A tryptophan lies amid the strands that form this binding site on the putative type IV secretion system lipoprotein VirB7 from an unclassified Sphingopyxis. A 78-residue minibinder is modelled against it. All structures here are computed, and each change in binding is a prediction rather than a measurement.

Target sequence: MRKILIGLTAAVALAGCQPKPEATTPERDAKAVMEAFWKNTDANRFGANGALLADDIVFIDPIWGRYEGKEAATRFLAQFEGAGDGCCTLDRLVTDGNVGWAFWTLHAPNDEQPWVGVYQVKDGKIVFYQDIHQRVYSAEEQAAHKAAFKQAQDAKKSAKTRG

Starting binder: MDEEREREARELIRIFIRFLENNFDDPALQKFARDLKSVPEDDFEALRKIIEKYRRDHPGEDDITVRIQARLFLRLLR

Co-folded model of the target and the binder:
């Protein structure tokens, strides 16, 4: 005896308004990771962001260069603890699926600049990050930024030893 | 789109154009930057069409940041 139950899909029609789609798991993960990244950054715990990085992350900064791998990127971030305190104010996060923007402000002496951080997230970890800004840094400007940062780092180290 | 969101979009498009201009020798990406620059930065429909055309013409865009920026910008401009 053949059973023919064909075309009984009429009951699948939504009886009311459609619910708004929930954020996808990749988008929830991207948002959570980016929020955690900026929570650590706002707390001046730059090295703590290492826990958010994938083992094979590519991390690109227009001043400091390209860092490949979690260990290198974490060491890079950690160097700003102390001397980089208060550098960076988050203005807005935007996500779309597994990618996102952080729109943020760099606070440099006599200069405040808008920046964008571009994120790609997979499996709850940052696999790609690139900082982008409106200004192109010359080699001289990059060297000056690095020297000023090094000087601030040394000053905070000396003050900590005395205090 | 409200005034604050429009200001943000204009800032982000300027940053995107600068990124394209300053980080690539690729003639296709330089043309993309010029096309975006050729319209008023508050003409979001024209900007959206330029970005959509670029993505159609270059489905294999290899630079991760260009792909992500274009994708996020299209979402922002909706």
């Amino acid at each position: 005896m053949r059973k023919i139950l064909i075309g009984l899909t009429a009951a699948v029609a939504l009886a009311g308004c459609q619910p708004k789609p929930e954020a996808t798991t990749p988008e929830r993960d991207a948002k959570a990771v980016m929020e955690a990244f900026w929570k650590n950054t706002d707390a001046n715990r730059f090295g703590a962001n290492g826990a958010l990085l994938a083992d094979d992350i590519v991390f690109i900064d227009p001043i400091w260069g390209r860092y490949e791998g979690k260990e290198a990127a974490t060491r890079f971030l950690a160097q700003f603890e102390g001397a980089g305190d208060g550098c960076c104010t988050l203005d807005r996060l935007v996500t779309d699926g597994n990618v996102g923007w952080a729109f943020w402000t760099l606070h440099a002496p006599n200069d405040e600049q808008p920046w964008v951080g571009v994120y790609q997230v997979k499996d709850g970890k940052i696999v790609f990050y690139q900082d982008i800004h409106q200004r192109v840094y010359s080699a001289e400007e990059q060297a000056a930024h690095k020297a000023a940062f090094k000087q601030a780092q040394d000053a905070k180290k000396s003050a900590k030893t005395r205090g | 789109m409200d005034e604050e969101r429009e200001r943000e979009a204009r800032e982000l498009i300027r940053i995107f154009i600068r990124f394209l201009e300053n980080n690539f020798d690729d003639p296709a990406l330089q043309k993309f930057a010029r096309d975006l620059k050729s319209v008023p930065e508050d003409d979001f429909e024209a900007l959206r069409k330029i970005i959509e055309k670029y993505r159609r013409d270059h489905p294999g865009e290899d630079d991760i940041t260009v792909r992500i920026q274009a994708r996020l910008f299209l979402r922002l401009l909706r």

The binder lays helices 1 and 4 across the target's W101 and the neighbouring F103, V99 and V118, with the charged R92 and D96 nearby. Substitutions are always in the binder, and any residue numbered above 78 belongs to the target. Each mutant is built on and compared with the template, the best design so far.

What does I64T/Q69T/R75K do to helix 4? It is predicted to improve binding and becomes the template. T64 still rests on F128. T69 touches W101 but gives up the glutamine's hydrogen bond to it and its reach to V118 and I132. K75 keeps the salt bridge to D96 while losing one to the target's E27, and binder I68 picks up Q120. These contacts do not clearly explain the gain.

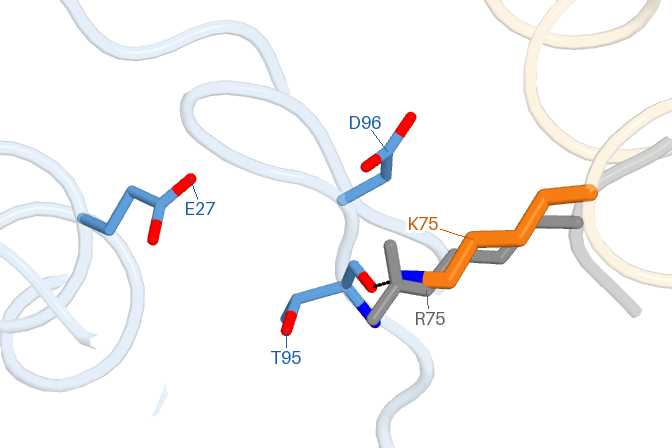
R75K beside target E27, T95 and D96, with the old side chain gray, the new one orange and target residues blue. Throughout, dashed lines are the polar contacts of just the one model drawn; the text counts only contacts that most of the models share.

How does E8R/R14H/L72F fare? It brings a large predicted loss, with no reliable placement of the binder. In the template, E8 pairs with R92, R14 grazes Q134, and L72 nestles among T95, D96, V99, G100 and W101. Charge repulsion at 8 and crowding at 72 are both plausible causes.

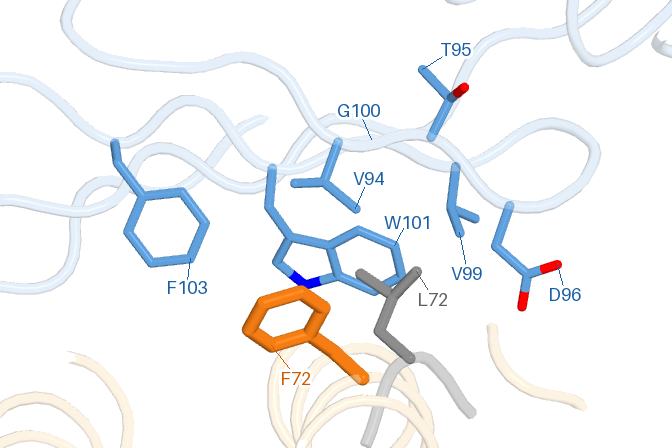
L72F with target V94, T95, D96, V99, G100, W101 and F103.

What follows from E8Y/F19Y/I68E? The mutant is predicted to be severely damaging, and the binder shifts. Y8 trades the R92 salt bridge for packing, Y19 loses Q130, and E68 makes no lasting contact where isoleucine covered V99, V118 and Q120. A carboxylate probably suits that largely nonpolar patch poorly, though it is not tested alone.

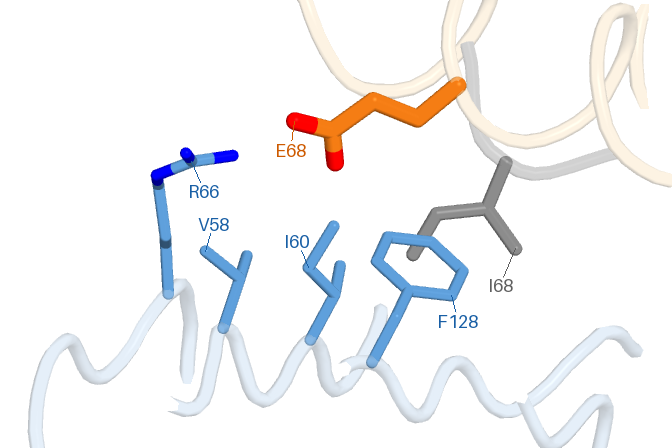
I68E, with the old binder laid onto the new pose, near target V58, I60, R66 and F128.

And R7E/L12M/R18N, in helix 1? This is predicted to be beneficial and is carried forward. Position 7 stays clear of the target, and M12 packs on W101 and F103 as leucine did. N18 adds hydrogen bonds to the backbone of H133 and Q134, where R18 only packed against Q134. Those bonds may help, but the three substitutions share the credit.

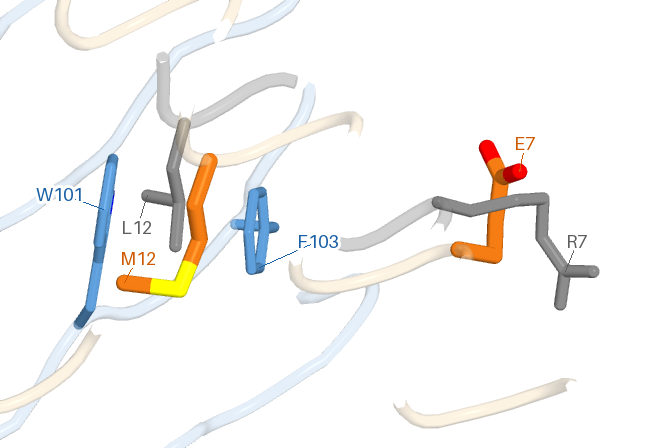
L12M and R7E with target W101 and F103.

Does V39A matter? It is predicted to be neutral, so the template stands. Neither valine nor alanine at this loop position makes steady contact with the target.

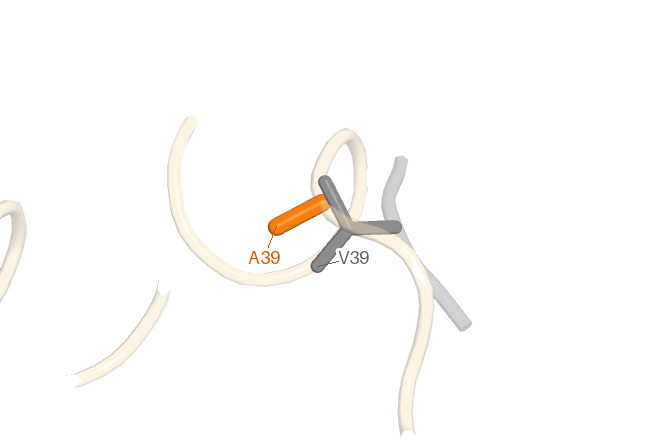
V39A, with no target residue close enough to draw.

What comes of E8D/E11Y/I68F? It is predicted to impair binding. D8 forms a salt bridge with R92 and touches F103, while Y11 keeps F103 and adds a hydrogen bond to the P114 backbone. F68, however, loses V118. A flat ring may fit there less well than branched isoleucine, offsetting the new contacts.

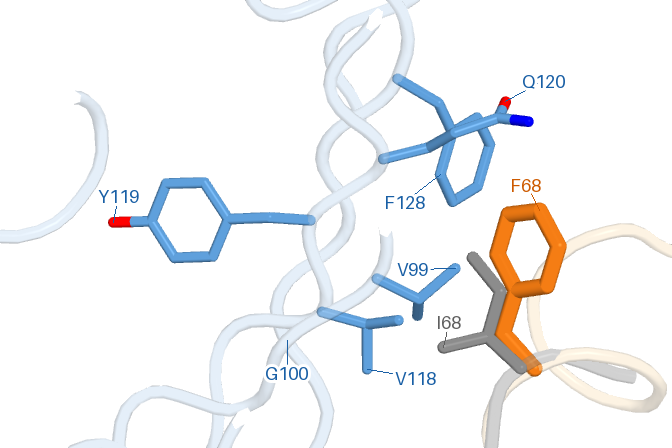
I68F with target V99, V118, Q120 and F128.

What happens with M12A? The result is a predicted loss. Alanine still touches W101 and F103, but a methyl group presumably covers much less of their rings than methionine does.

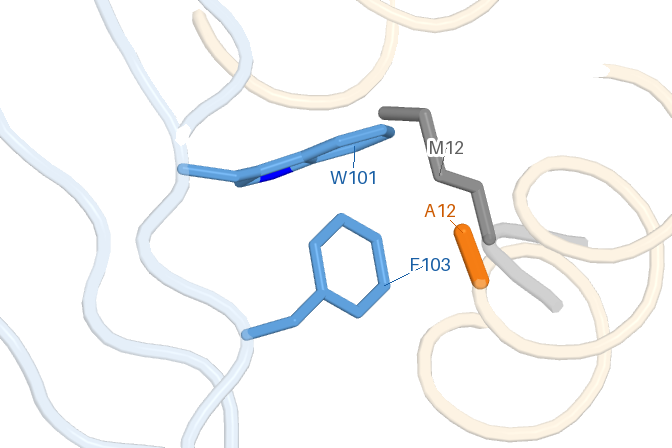
M12A against target W101 and F103.

What is the effect of L72Y? It is predicted to be strongly deleterious. Tyrosine keeps W101 and reaches V94 but leaves T95, D96, V99 and G100. Nearby, binder T69 loses W101 and binder R71 loses its hydrogen bond to N98. The ring seems too large for the niche that leucine fills beside the glycine.

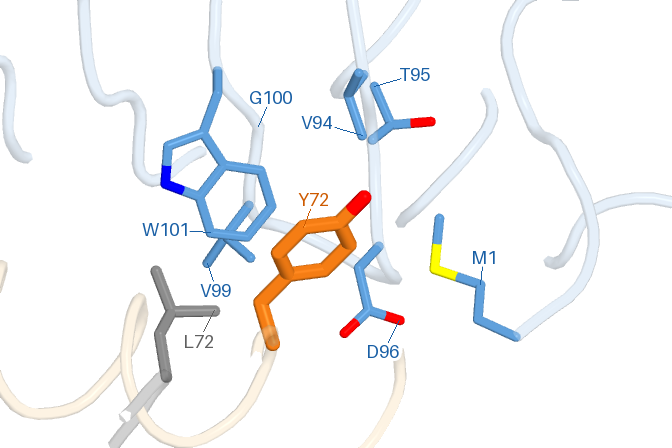
L72Y with target V94, T95, D96, V99, G100 and W101.

Where does E11V/R14W/T65I lead? It leads to a large predicted loss. V11 gives up F103, and W14 finds no stable partner. I65 packs on V118, F128, Q130 and I132 but cannot make threonine's hydrogen bond to Q130, and neighbouring binder residues lose contacts. The added hydrophobic surface apparently does not compensate.

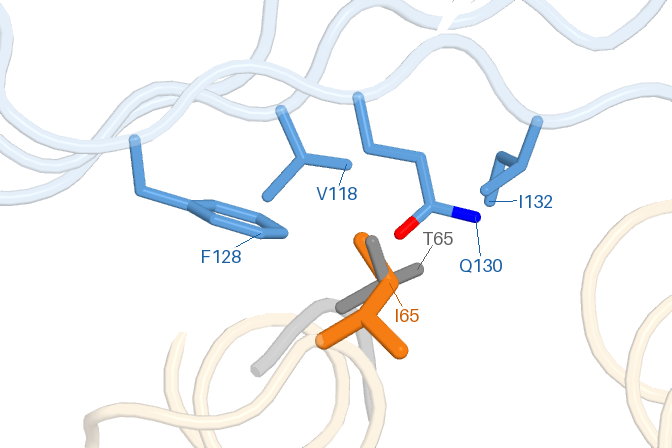
T65I, with the old binder laid onto the new pose, beside target V118, F128, Q130 and I132.

Does the reversion K75R change anything? It is predicted to be tolerated, with no clear gain, so lysine stays. Both side chains form a salt bridge with D96, suggesting that either positive group serves.

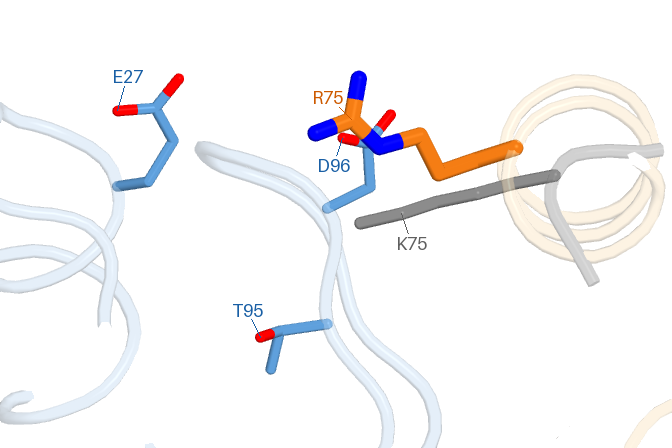
K75R near target E27, T95 and D96.

How about E11W/M12F/I68M? A loss is predicted. W11 moves from F103 to P114, and F12 keeps W101 but exchanges F103 for V116. M68 retains isoleucine's partners and adds F128, while binder T64 loses F128 and T69 loses W101. The larger side chains may displace useful packing as they make their own.

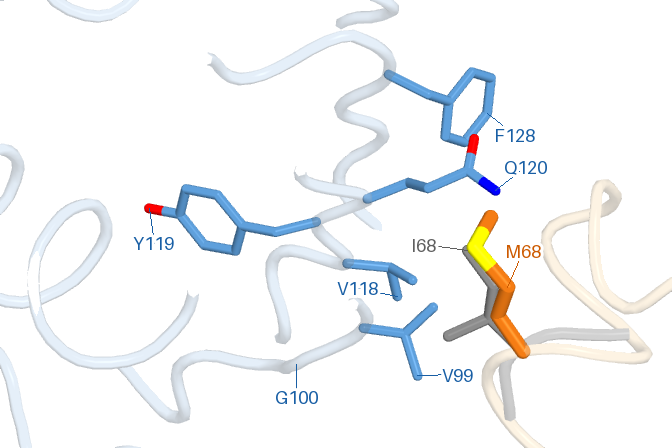
I68M with target V99, V118, Q120 and F128.

What does R14N/I15N/R71P bring? It is predicted to impair binding severely, and no dependable complex emerges. R14 makes little contact, but I15 spans W101, F103, V116, I132 and Q134, a mostly hydrophobic surface unlikely to favor asparagine. Proline removes the side chain with which R71 holds D96 and N98, and may also bend helix 4.

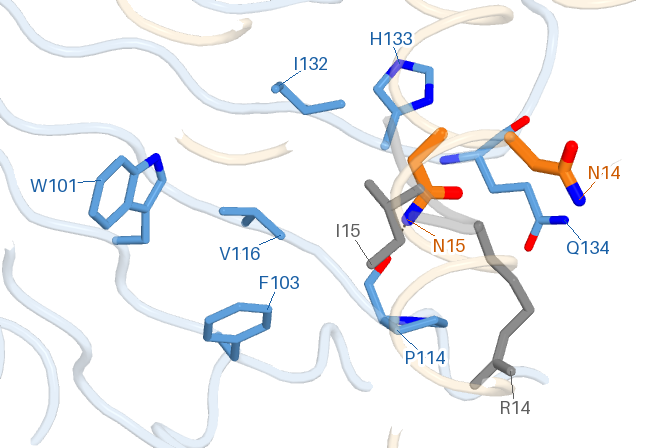
I15N and R14N with target W101, F103, V116, I132 and Q134.

How does I68V/R71T/K75E compare? The predicted loss is large, and the binder changes position. V68 reaches only V99, T71 merely brushes D96, and E75 puts a negative charge beside that aspartate. Losing both salt bridges to D96 is a likely cause, although the reduced packing at 68 may contribute.

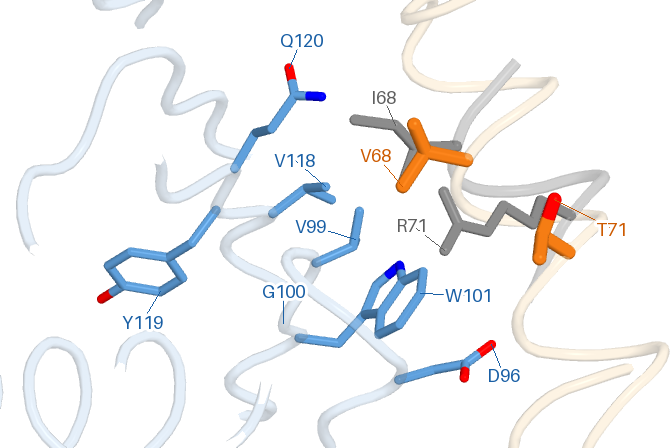
I68V and R71T with target D96, V99, W101, V118 and Q120.

What about F16N? This substitution is predicted to be highly damaging. F16 hardly meets W101, whereas N16 touches both W101 and F103. Yet binder E11 loses F103, and N18 loses its hold on Q134. The phenylalanine may support the binder's own core, keeping helix 1 in place.

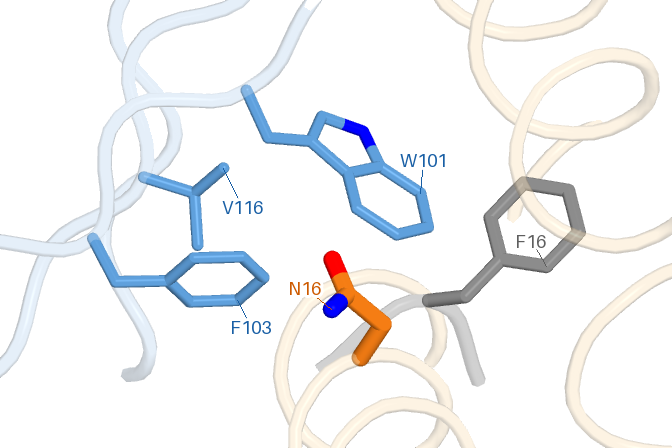
F16N near target W101, F103 and V116.

What results from F19G/R71Y/L72W? A steep loss is predicted, with no trustworthy binding arrangement. Glycine removes the ring that lay on Q130 and I132, tyrosine removes a charged partner of D96, and tryptophan is bulkier still than the tyrosine tried at 72. Any of these could contribute.

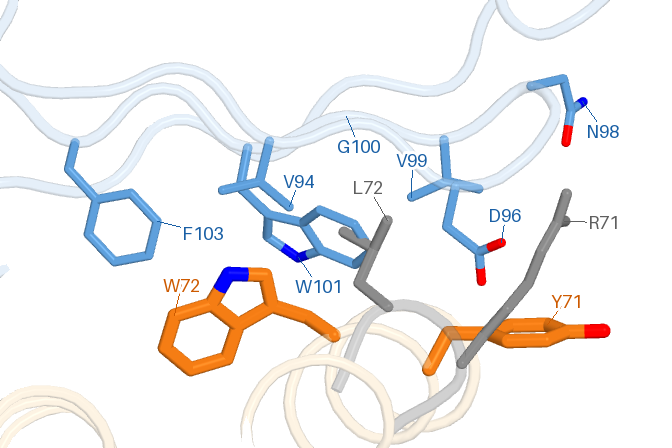
L72W and R71Y with target D96, N98, V99, G100 and W101.

What does D62K do? It is predicted to be advantageous and joins the template. Neither side chain at this loop position steadily touches the target, and binder N18 even loses some packing on Q134, so the contacts do not explain the gain.

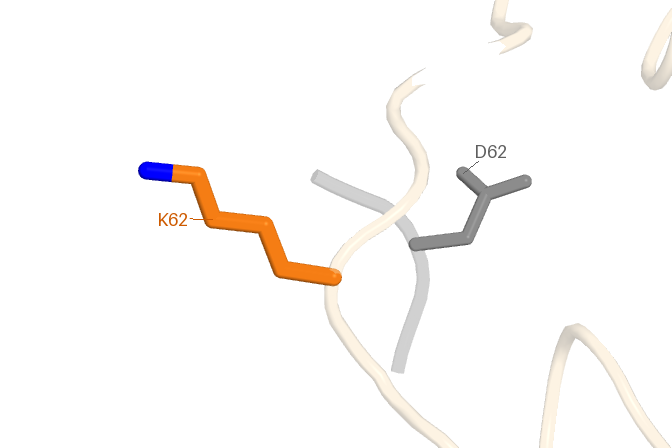
D62K, with no target residue close enough to draw.

And E8Y/E11T/T65W? It is predicted to be strongly deleterious. Y8 packs on R92 without the salt bridge, T11 leaves F103 for Q134, and W65 spreads over V118, Q130 and I132 without threonine's hydrogen bond. Binder I15 also slips off W101. Lost polar pairings and added bulk may both matter.

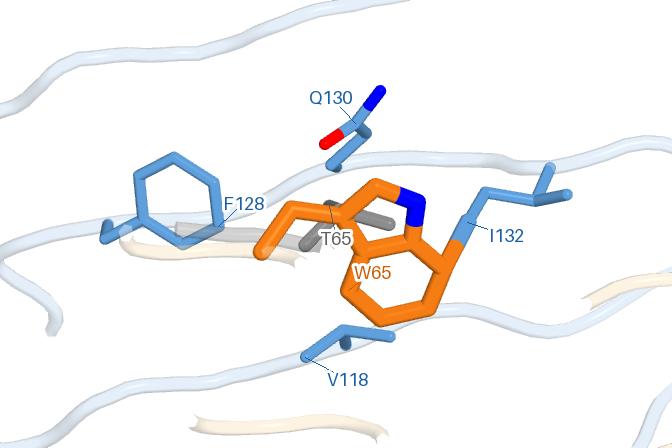
T65W with target V118, F128, Q130 and I132.

The best design carries R7E/L12M/R18N/D62K/I64T/Q69T/R75K. It shows a large predicted gain over the start, and its interface is modelled with confidence.

Final binder: MDEEREEEAREMIRIFINFLENNFDDPALQKFARDLKSVPEDDFEALRKIIEKYRRDHPGEKDTTVRITARLFLKLLR

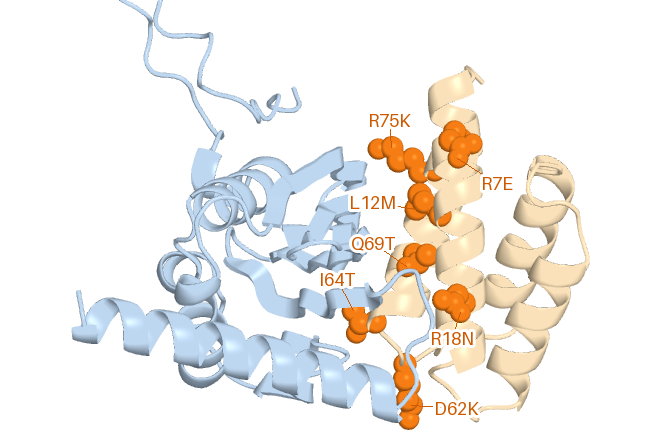
The final complex, with the target pale blue, the binder pale orange and the side chains that differ from the start as orange spheres.

What, then, does this target want? The predictions favor aliphatic side chains on its hydrophobic centre: methionine or leucine at binder position 12 and isoleucine at 15 over W101 and F103, isoleucine at 68 over V99 and V118, and leucine at 72 beside G100. They also favor keeping F16, probably for structural support, and lysine at 62, for reasons the contacts leave open.

Around that centre, the favored design sets R71 and a positive residue at 75 against D96, and E8 against R92. T69 hydrogen-bonds to W101, T65 to Q130 and N18 to the Q134 backbone, while E11 rests on F103 and F19 on Q130 and I132. Most of these preferences rest on combined substitutions and are less certain. The clearest things to avoid are alanine at 12, asparagine at 16 and a large ring at 72. The predictions also argue against like charges facing D96 or R92, and against bulk that replaces a fitted hydrogen bond.